Mutations in a nanobody designed against ribonuclease Z

The nanobody covered a helical surface of ribonuclease Z from Flavobacteriaceae, where hydrophobic side chains and a proline lay alongside charged residues. All structures and outcomes were computed rather than measured, with each effect judged by comparing predicted interfaces.

The target sequence, possibly a single domain of the enzyme, was: MEIIKEESYYHLIPEVNNKMSPDESLANFMDSFKKNYANFKKINLILDFSNIINIDLNKILLFSPISEAHKSNNKSFVIVCSGIEFDQVPDEIVVVPTLKEAEDIIEIEDIERDLGI

The starting nanobody was: EVQLVESGGGLVQAGDSLRLSCTASGRTVSTYPVAWFRQAPGKEREFVSVIFLKFGITDYADSVRGRFSISADSAKNTVYLQMNSLKPEDTAVYYCAVGDDRAILFFREAEDYDHWGQGTQVTVSS

Here is the predicted structure of the unmutated complex.
């Protein structure tokens, strides 16, 4: 798992190579994310799956419980993913097709938190 | 008090099917994750399957995917494991476990679960 620390969020990226299937790459990311989550509790998160081909929606939904908990602690939790049926994603988990949209969501949510709305 | 009671184990032949049941009290299967683990003689306990109805989650170990199916009946507060195409390698004591409704990550580790049933024996003969 690659961690890029930005001013207002951490950008988390799965490690992908030709010797790993998409499912293996995601499984390795999930293991690393679980082990490091204590360090992420107080920062906005972008989980960027754009480098994983044909990601299964059911695998994204495994993040729904931690997404809810993270947001209840007043921090953003956004998944970047393409190639899924966005109308099938539950409203409770924020999934967007591009990093730019994820950054825009975090910016809006930070402003709303600062204003108390 | 949280309690889990497994049932439905037995002795079967390879290729047969069994359905395990786990009835919970003290926690609802509609809002808490419920998993099946198994332990073969001389082996460590391993993850089999999980259902977390609140979030629409089901997941399976690779060794059982496509053969086993997990489901729940909220009215009976019961989780089922339908085990098809059973193999001698599926021989184990099967335990159900229930976790906290908090942020349990990915649900595959025994440490993610704080209450366990007593287990039900499944034996698959060749």
């Amino acid at each position: 798992m690659e961690i890029i620390k930005e001013e207002s969020y951490y950008h988390l990226i799965p490690e992908v190579n030709n010797k790993m299937s998409p499912d293996e790459s995601l499984a390795n990311f999930m293991d690393s994310f679980k082990k490091n989550y204590a360090n992420f509790k107080k920062i906005n998160l972008i989980l960027d799956f754009s480098n994983i081909i044909n990601i299964d929606l059911n695998k994204i939904l495994l993040f729904s419980p931690i997404s809810e908990a993270h947001k209840s602690n007043n921090k953003s939790f956004v998944i970047v993913c393409s190639g899924i049926e966005f109308d099938q994603v539950p409203d409770e988990i924020v999934v967007v097709p591009t990093l730019k949209e994820a950054e825009d969501i975090i910016e809006i949510e930070d402003i709303e938190r600062d204003l108390g709305i | 008090e949280v309690q889990l009671v497994e049932s439905g184990g037995g002795l079967v032949q390879a290729g047969d099917s069994l359905r395990l049941s786990c009835t919970a009290s003290g926690r609802t299967v509609s809002t808490y994750p419920v998993a099946w683990f198994r332990q073969a003689p001389g082996k460590e306990r391993e993850f089999v399957s999980v259902i977390f109805l609140k979030f629409g989650i089901t997941d399976y170990a690779d060794s059982v995917r496509g053969r086993f199916s997990i489901s729940a009946d909220s009215a009976k507060n019961t989780v089922y494991l339908q085990m098809n195409s059973l193999k001698p390698e599926d021989t184990a004591v099967y335990y159900c476990a229930v976790g906290d409704d908090r942020a349990i990550l990915f649900f595959r580790e025994a440490e993610d679960y704080d209450h366990w049933g007593q287990g039900t024996q499944v034996t698959v003969s060749s």

Residues were numbered sequentially along each chain, not by an antibody scheme. Each round mutated the working design, the best nanobody so far, and was compared with it.

Round 1 introduced D112N in CDR3, which was predicted to impair binding severely. The binder's Asp112 had formed a salt bridge with the target's Lys34, and the variant could not be placed reliably on the target. Asparagine is nearly the same size but neutral, so the negative charge probably mattered. Asp112 was retained.

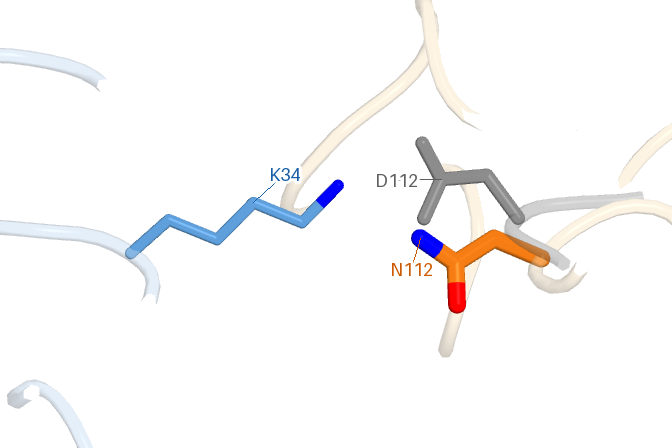
D112N is overlaid on the earlier pose near Lys34, with the old side chain gray, the new one orange and the target residue blue. These views use one predicted model apiece and draw its polar contacts as dashes; a bond that most other predictions lack is treated as absent in the text.

Round 2 tested D112Y, and predicted binding was again strongly impaired. Tyrosine can hydrogen-bond to a lysine or lie against it, but cannot reproduce the salt bridge to the target's Lys34. No dependable pose emerged, consistent with a need for charge here, and the mutation was dropped.

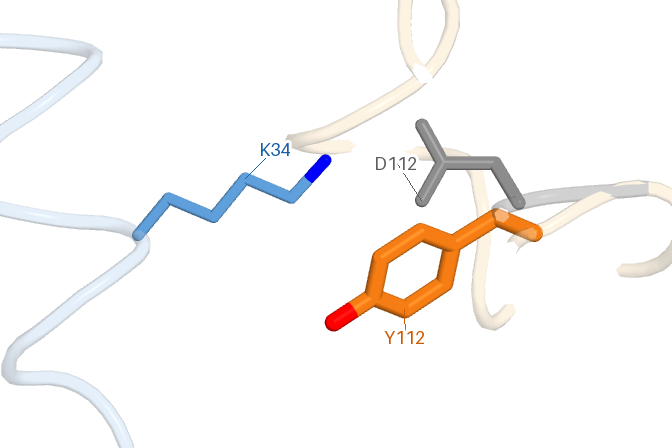
D112Y is overlaid on the earlier pose beside the target's Lys34.

In round 3, F52L in CDR2 was predicted to impair binding greatly. The binder's Phe52 had rested against the target's Pro65, whereas the variant's placement was uncertain. Aromatic faces pair well with proline rings, and leucine, although hydrophobic, may have lacked the necessary flat surface. Phe52 stayed.

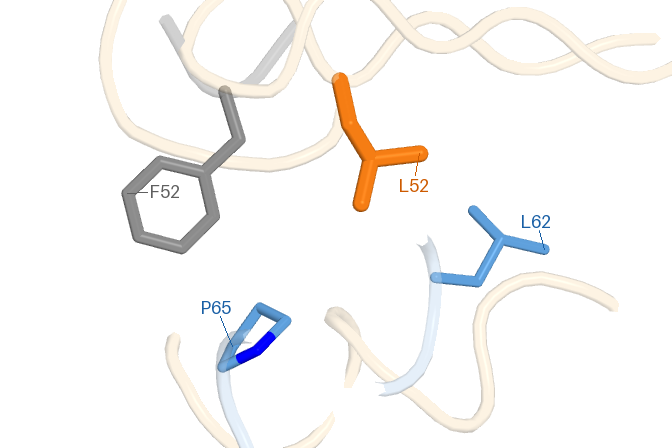
F52L is shown with the target's Leu62 and Pro65.

Round 4 combined F55L in CDR2 with L105V in CDR3, a pair predicted to impair binding sharply. The binder's Phe55 had covered the target's Ser64, Pro65 and Glu68, while Leu105 had lain against the target's Lys34 and Ile66. Both replacements were smaller and may have left gaps, but no reliable complex showed this. Their effects could not be separated, and neither was kept.

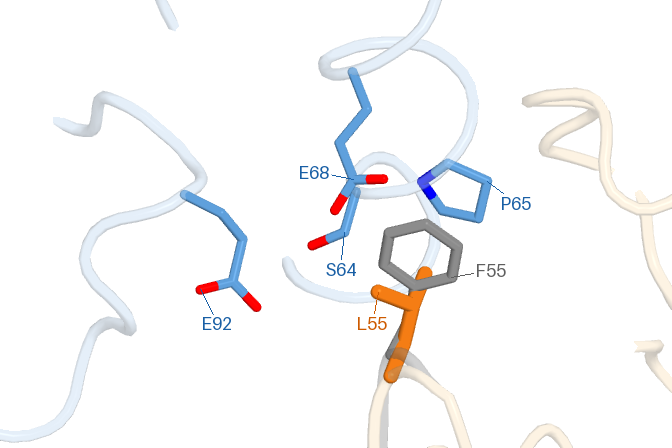
F55L appears with the target's Ser64, Pro65, Glu68 and Glu92.

A103I and L105P, both in CDR3, followed in round 5 and greatly impaired predicted binding. The binder's Ala103 had only grazed the target's Pro65 and Ile66, and the variant had no convincing pose. Isoleucine might have crowded that spot, or proline might have bent the loop and sacrificed the leucine's packing. The pair was discarded.

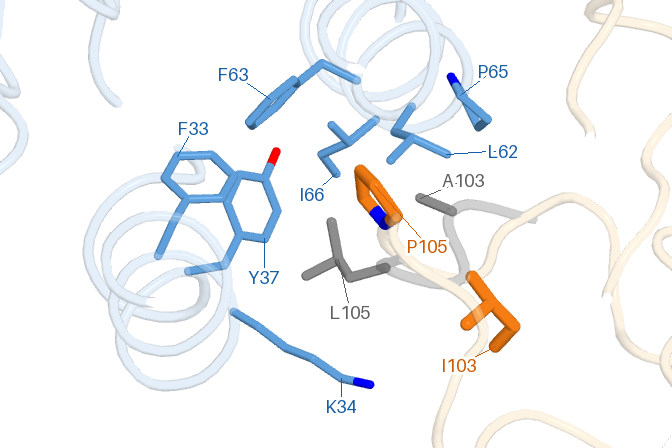
A103I and L105P are overlaid on the earlier pose among target residues including Lys34, Pro65 and Ile66.

For F52R in round 6, the prediction was a large impairment of binding. A flexible, charged side chain replaced the ring against the target's Pro65, and no trustworthy arrangement was found. Like the leucine result, this suggested a preference for an aromatic ring, and the binder kept Phe52.

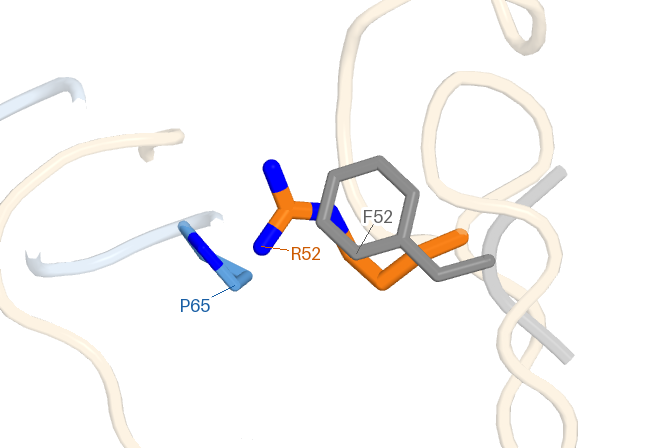
F52R is drawn beside the target's Pro65.

Round 7 made F107L in CDR3, which was predicted to impair binding heavily. The binder's Phe107 had also leaned on the target's Pro65, and the leucine's contacts could not be established. Hydrophobicity alone again seemed insufficient, so ring size or shape probably counted. The mutation was rejected.

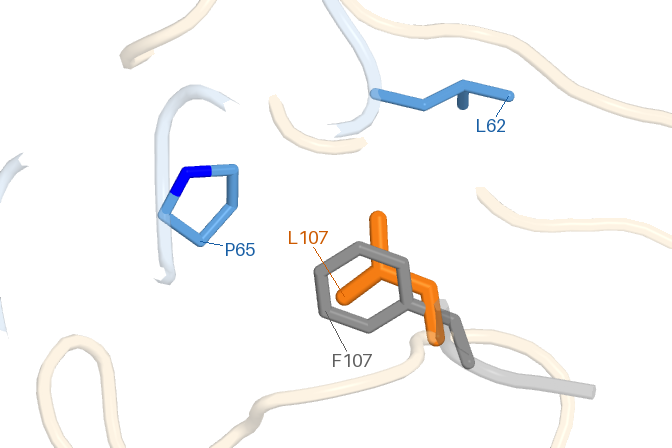
F107L is shown near the target's Leu62 and Pro65.

In round 8, F55T with L105G was predicted to impair binding severely. Threonine offered much less surface to the target's Ser64, Pro65 and Glu68, and glycine left no side chain to meet its Lys34 and Ile66. Either loss could have accounted for the unresolved pose, and both mutations were set aside.

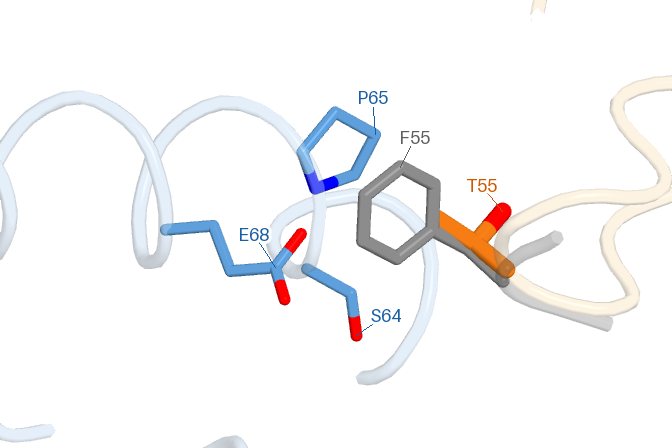
F55T appears beside the target's Ser64, Pro65 and Glu68.

Round 9 paired D59M in CDR2 with L105I, and modelled binding was greatly impaired. The binder's Asp59 had made only marginal contact with the target's Leu62, and the variant's position was unclear. Isoleucine branches closer to the backbone than leucine and may have fitted poorly, but replacing the aspartate could equally have been responsible. Neither was carried forward.

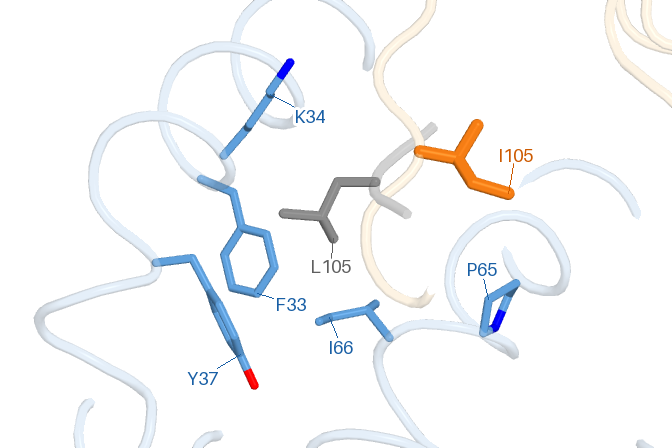
L105I is drawn with the target's Phe33, Lys34, Tyr37, Pro65 and Ile66.

F55H, tested alone in round 10, was predicted to impair binding strongly. Histidine preserved a ring at the position facing the target's Ser64, Pro65 and Glu68, yet gave no reliable complex. The site apparently favored the larger, less polar ring of phenylalanine, which was retained.

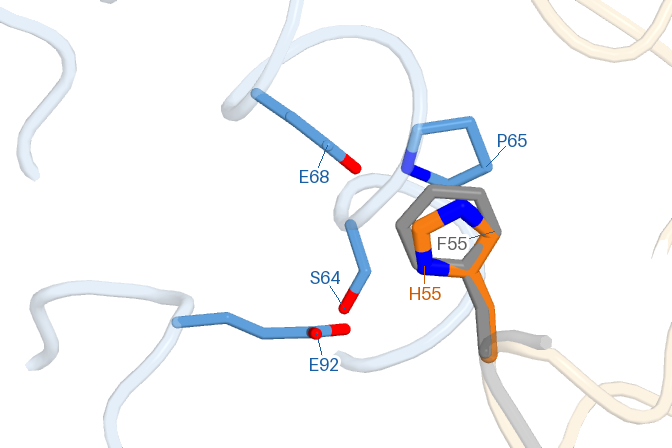
F55H is shown with the target's Ser64, Pro65, Glu68 and Glu92.

Round 11 brought F55V and L105N, with a large predicted impairment of binding. Valine removed the ring over the target's Pro65, and asparagine put a polar amide where leucine had met the target's Ile66. Both plausibly weakened hydrophobic packing, although the new contacts were uncertain. The working design was unchanged.

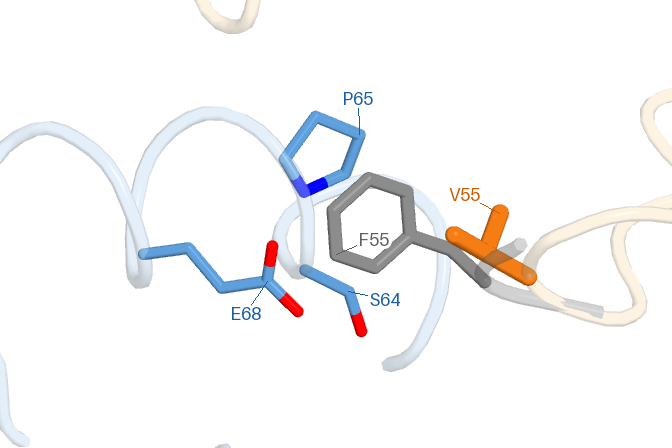
F55V appears with the target's Ser64, Pro65 and Glu68.

In round 12, D59N was predicted to impair binding severely. The variant had no dependable pose, and the aspartate's light contact with the target's Leu62 did not explain so large an effect. Longer-range attraction to the target's Lys59 was one possibility. The binder kept Asp59.

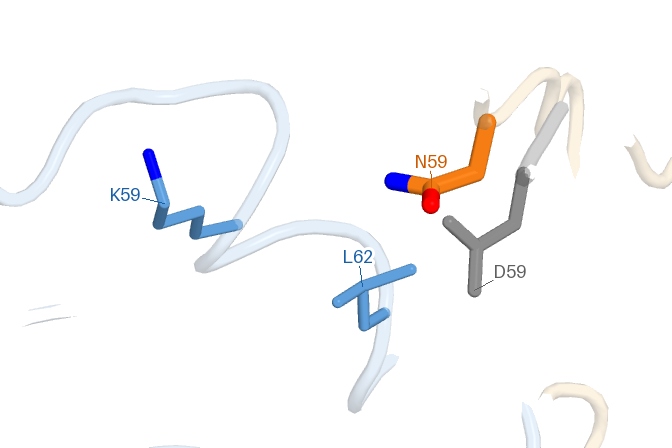
D59N is drawn near the target's Lys59 and Leu62.

Round 13 introduced A103S, which was predicted to improve binding. Alanine had brushed the target's Pro65 and Ile66, whereas serine made no consistent contact with the target, so direct contacts did not explain the gain. The small polar side chain may have suited solvent exposure or the conformation of CDR3. This variant became the working design.

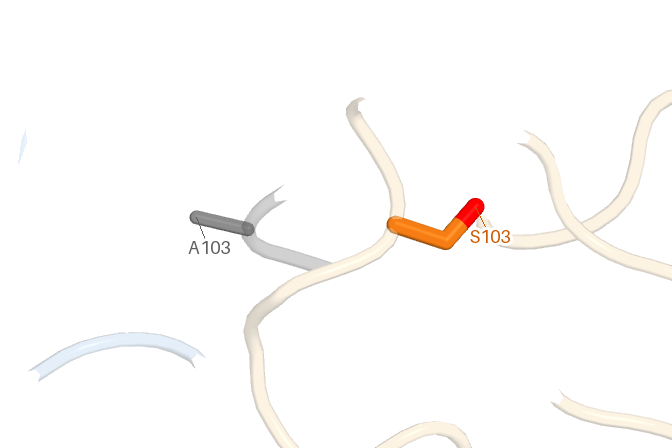
A103S is shown with the old binder overlaid on the new pose and no target residue near enough to draw.

Round 14 added R102P and E109D in CDR3, and together they were predicted to improve binding. The binder's Arg102 had lacked any steady contact, while Pro102 lightly touched the target's Pro65. At binder position 109, glutamate had only skimmed the target's Lys34, but the shorter aspartate formed a salt bridge with it. Elsewhere, packing between the binder's Ile104 and the target's Ile66 was lost. The new charge pair, a loop stiffened by proline, or both may have outweighed that loss, but neither mutation was tested alone. Both joined A103S in the working design.

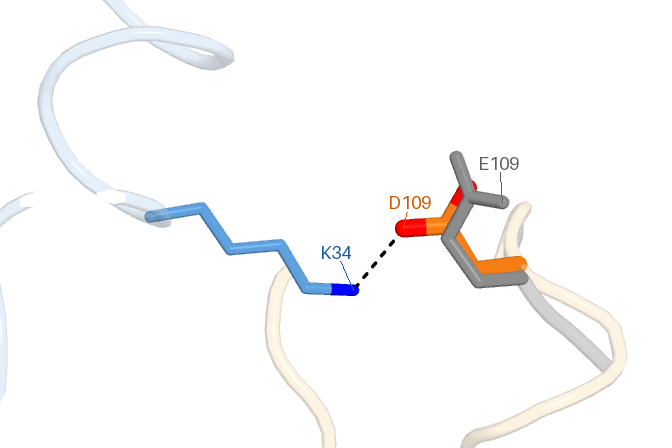
E109D appears beside the target's Lys34.

In round 15, F55G with F106T was predicted to impair binding greatly. Phe106, in the binder's CDR3, had nestled among the target's Met30, Phe33, Lys34, Leu62 and Phe63. Threonine was probably too small and polar for this largely hydrophobic site, but glycine also removed the ring at binder position 55, so the cause remained ambiguous. The variant could not be positioned with confidence and was dropped.

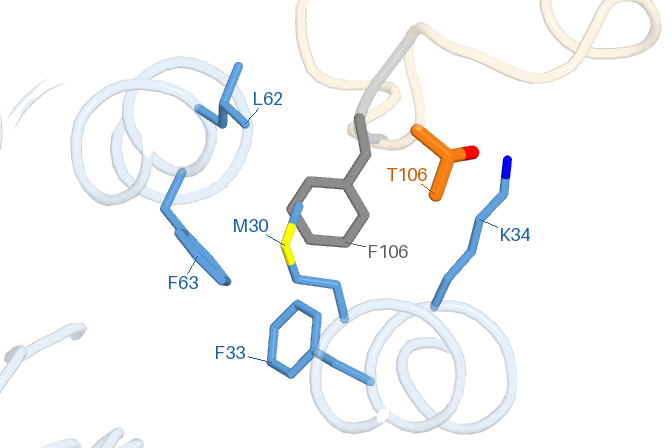
F106T is overlaid on the earlier pose with the target's Met30, Phe33, Lys34, Leu62 and Phe63.

Round 16 tested F55V with L105V, which sharply impaired predicted binding. In the working design, Leu105 lay against the target's Phe33, Lys34, Tyr37 and Ile66 and made a backbone hydrogen bond to that lysine. The valines may have been too short to maintain the packing at one or both sites, and no credible pose resulted. Neither was kept.

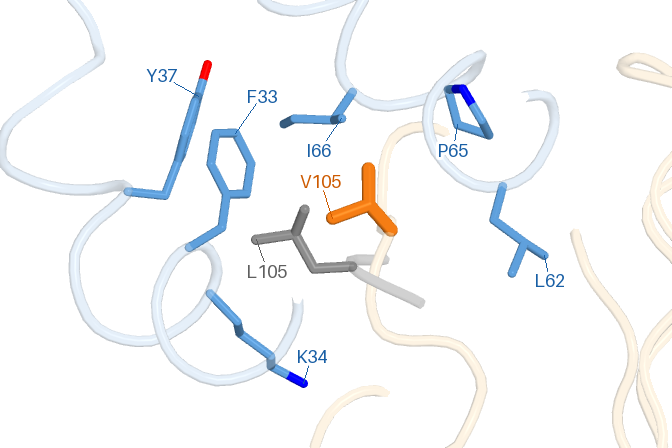
L105V is overlaid on the earlier pose among target residues including Phe33, Lys34, Tyr37 and Ile66.

The best design overall carried A103S, R102P and E109D. Together these were predicted to improve binding greatly over the starting nanobody, and the interface was modelled with confidence.

Its sequence was: EVQLVESGGGLVQAGDSLRLSCTASGRTVSTYPVAWFRQAPGKEREFVSVIFLKFGITDYADSVRGRFSISADSAKNTVYLQMNSLKPEDTAVYYCAVGDDPSILFFRDAEDYDHWGQGTQVTVSS

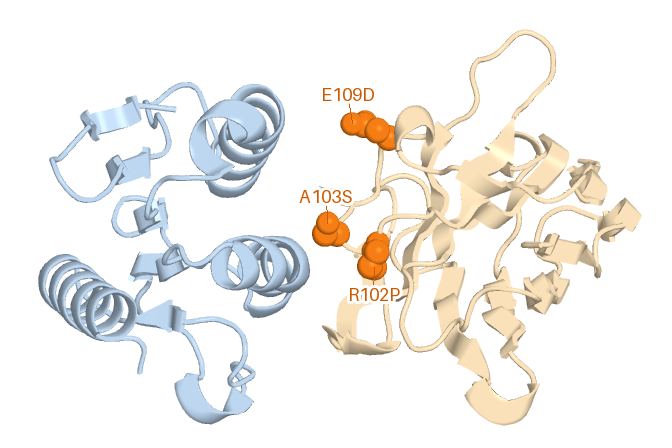
The whole final complex is shown with the target pale blue, the binder pale orange and the side chains that differ from the start as orange spheres.

The predictions favored a binder that covered this helical surface with large hydrophobic side chains. In CDR2, Phe52 and Phe55 met the target's Pro65, and Ile57, which was never varied, lay against the target's Leu61, Leu62 and Pro65. In CDR3, Leu105 and Phe106 reached the patch around the target's Phe33, and Phe107 rested on the target's Leu62, having initially met its Pro65. Single mutations supported phenylalanine at binder positions 52, 55 and 107, whereas the case for Leu105 and Phe106 came from contacts and paired mutations.

Around this core, the predictions favored aspartates at binder positions 109 and 112, both bridging to the target's Lys34, and the unmutated Lys54 of the binder paired with the target's Glu68. They also favored the binder's Asp59 and Ser103, and Pro102 in combination with Asp109, although positions 59, 102 and 103 made little or no contact. The changes to avoid, by these predictions, were shrinking the hydrophobic side chains, making them polar, and removing the charge from the binder's Asp59 or Asp112.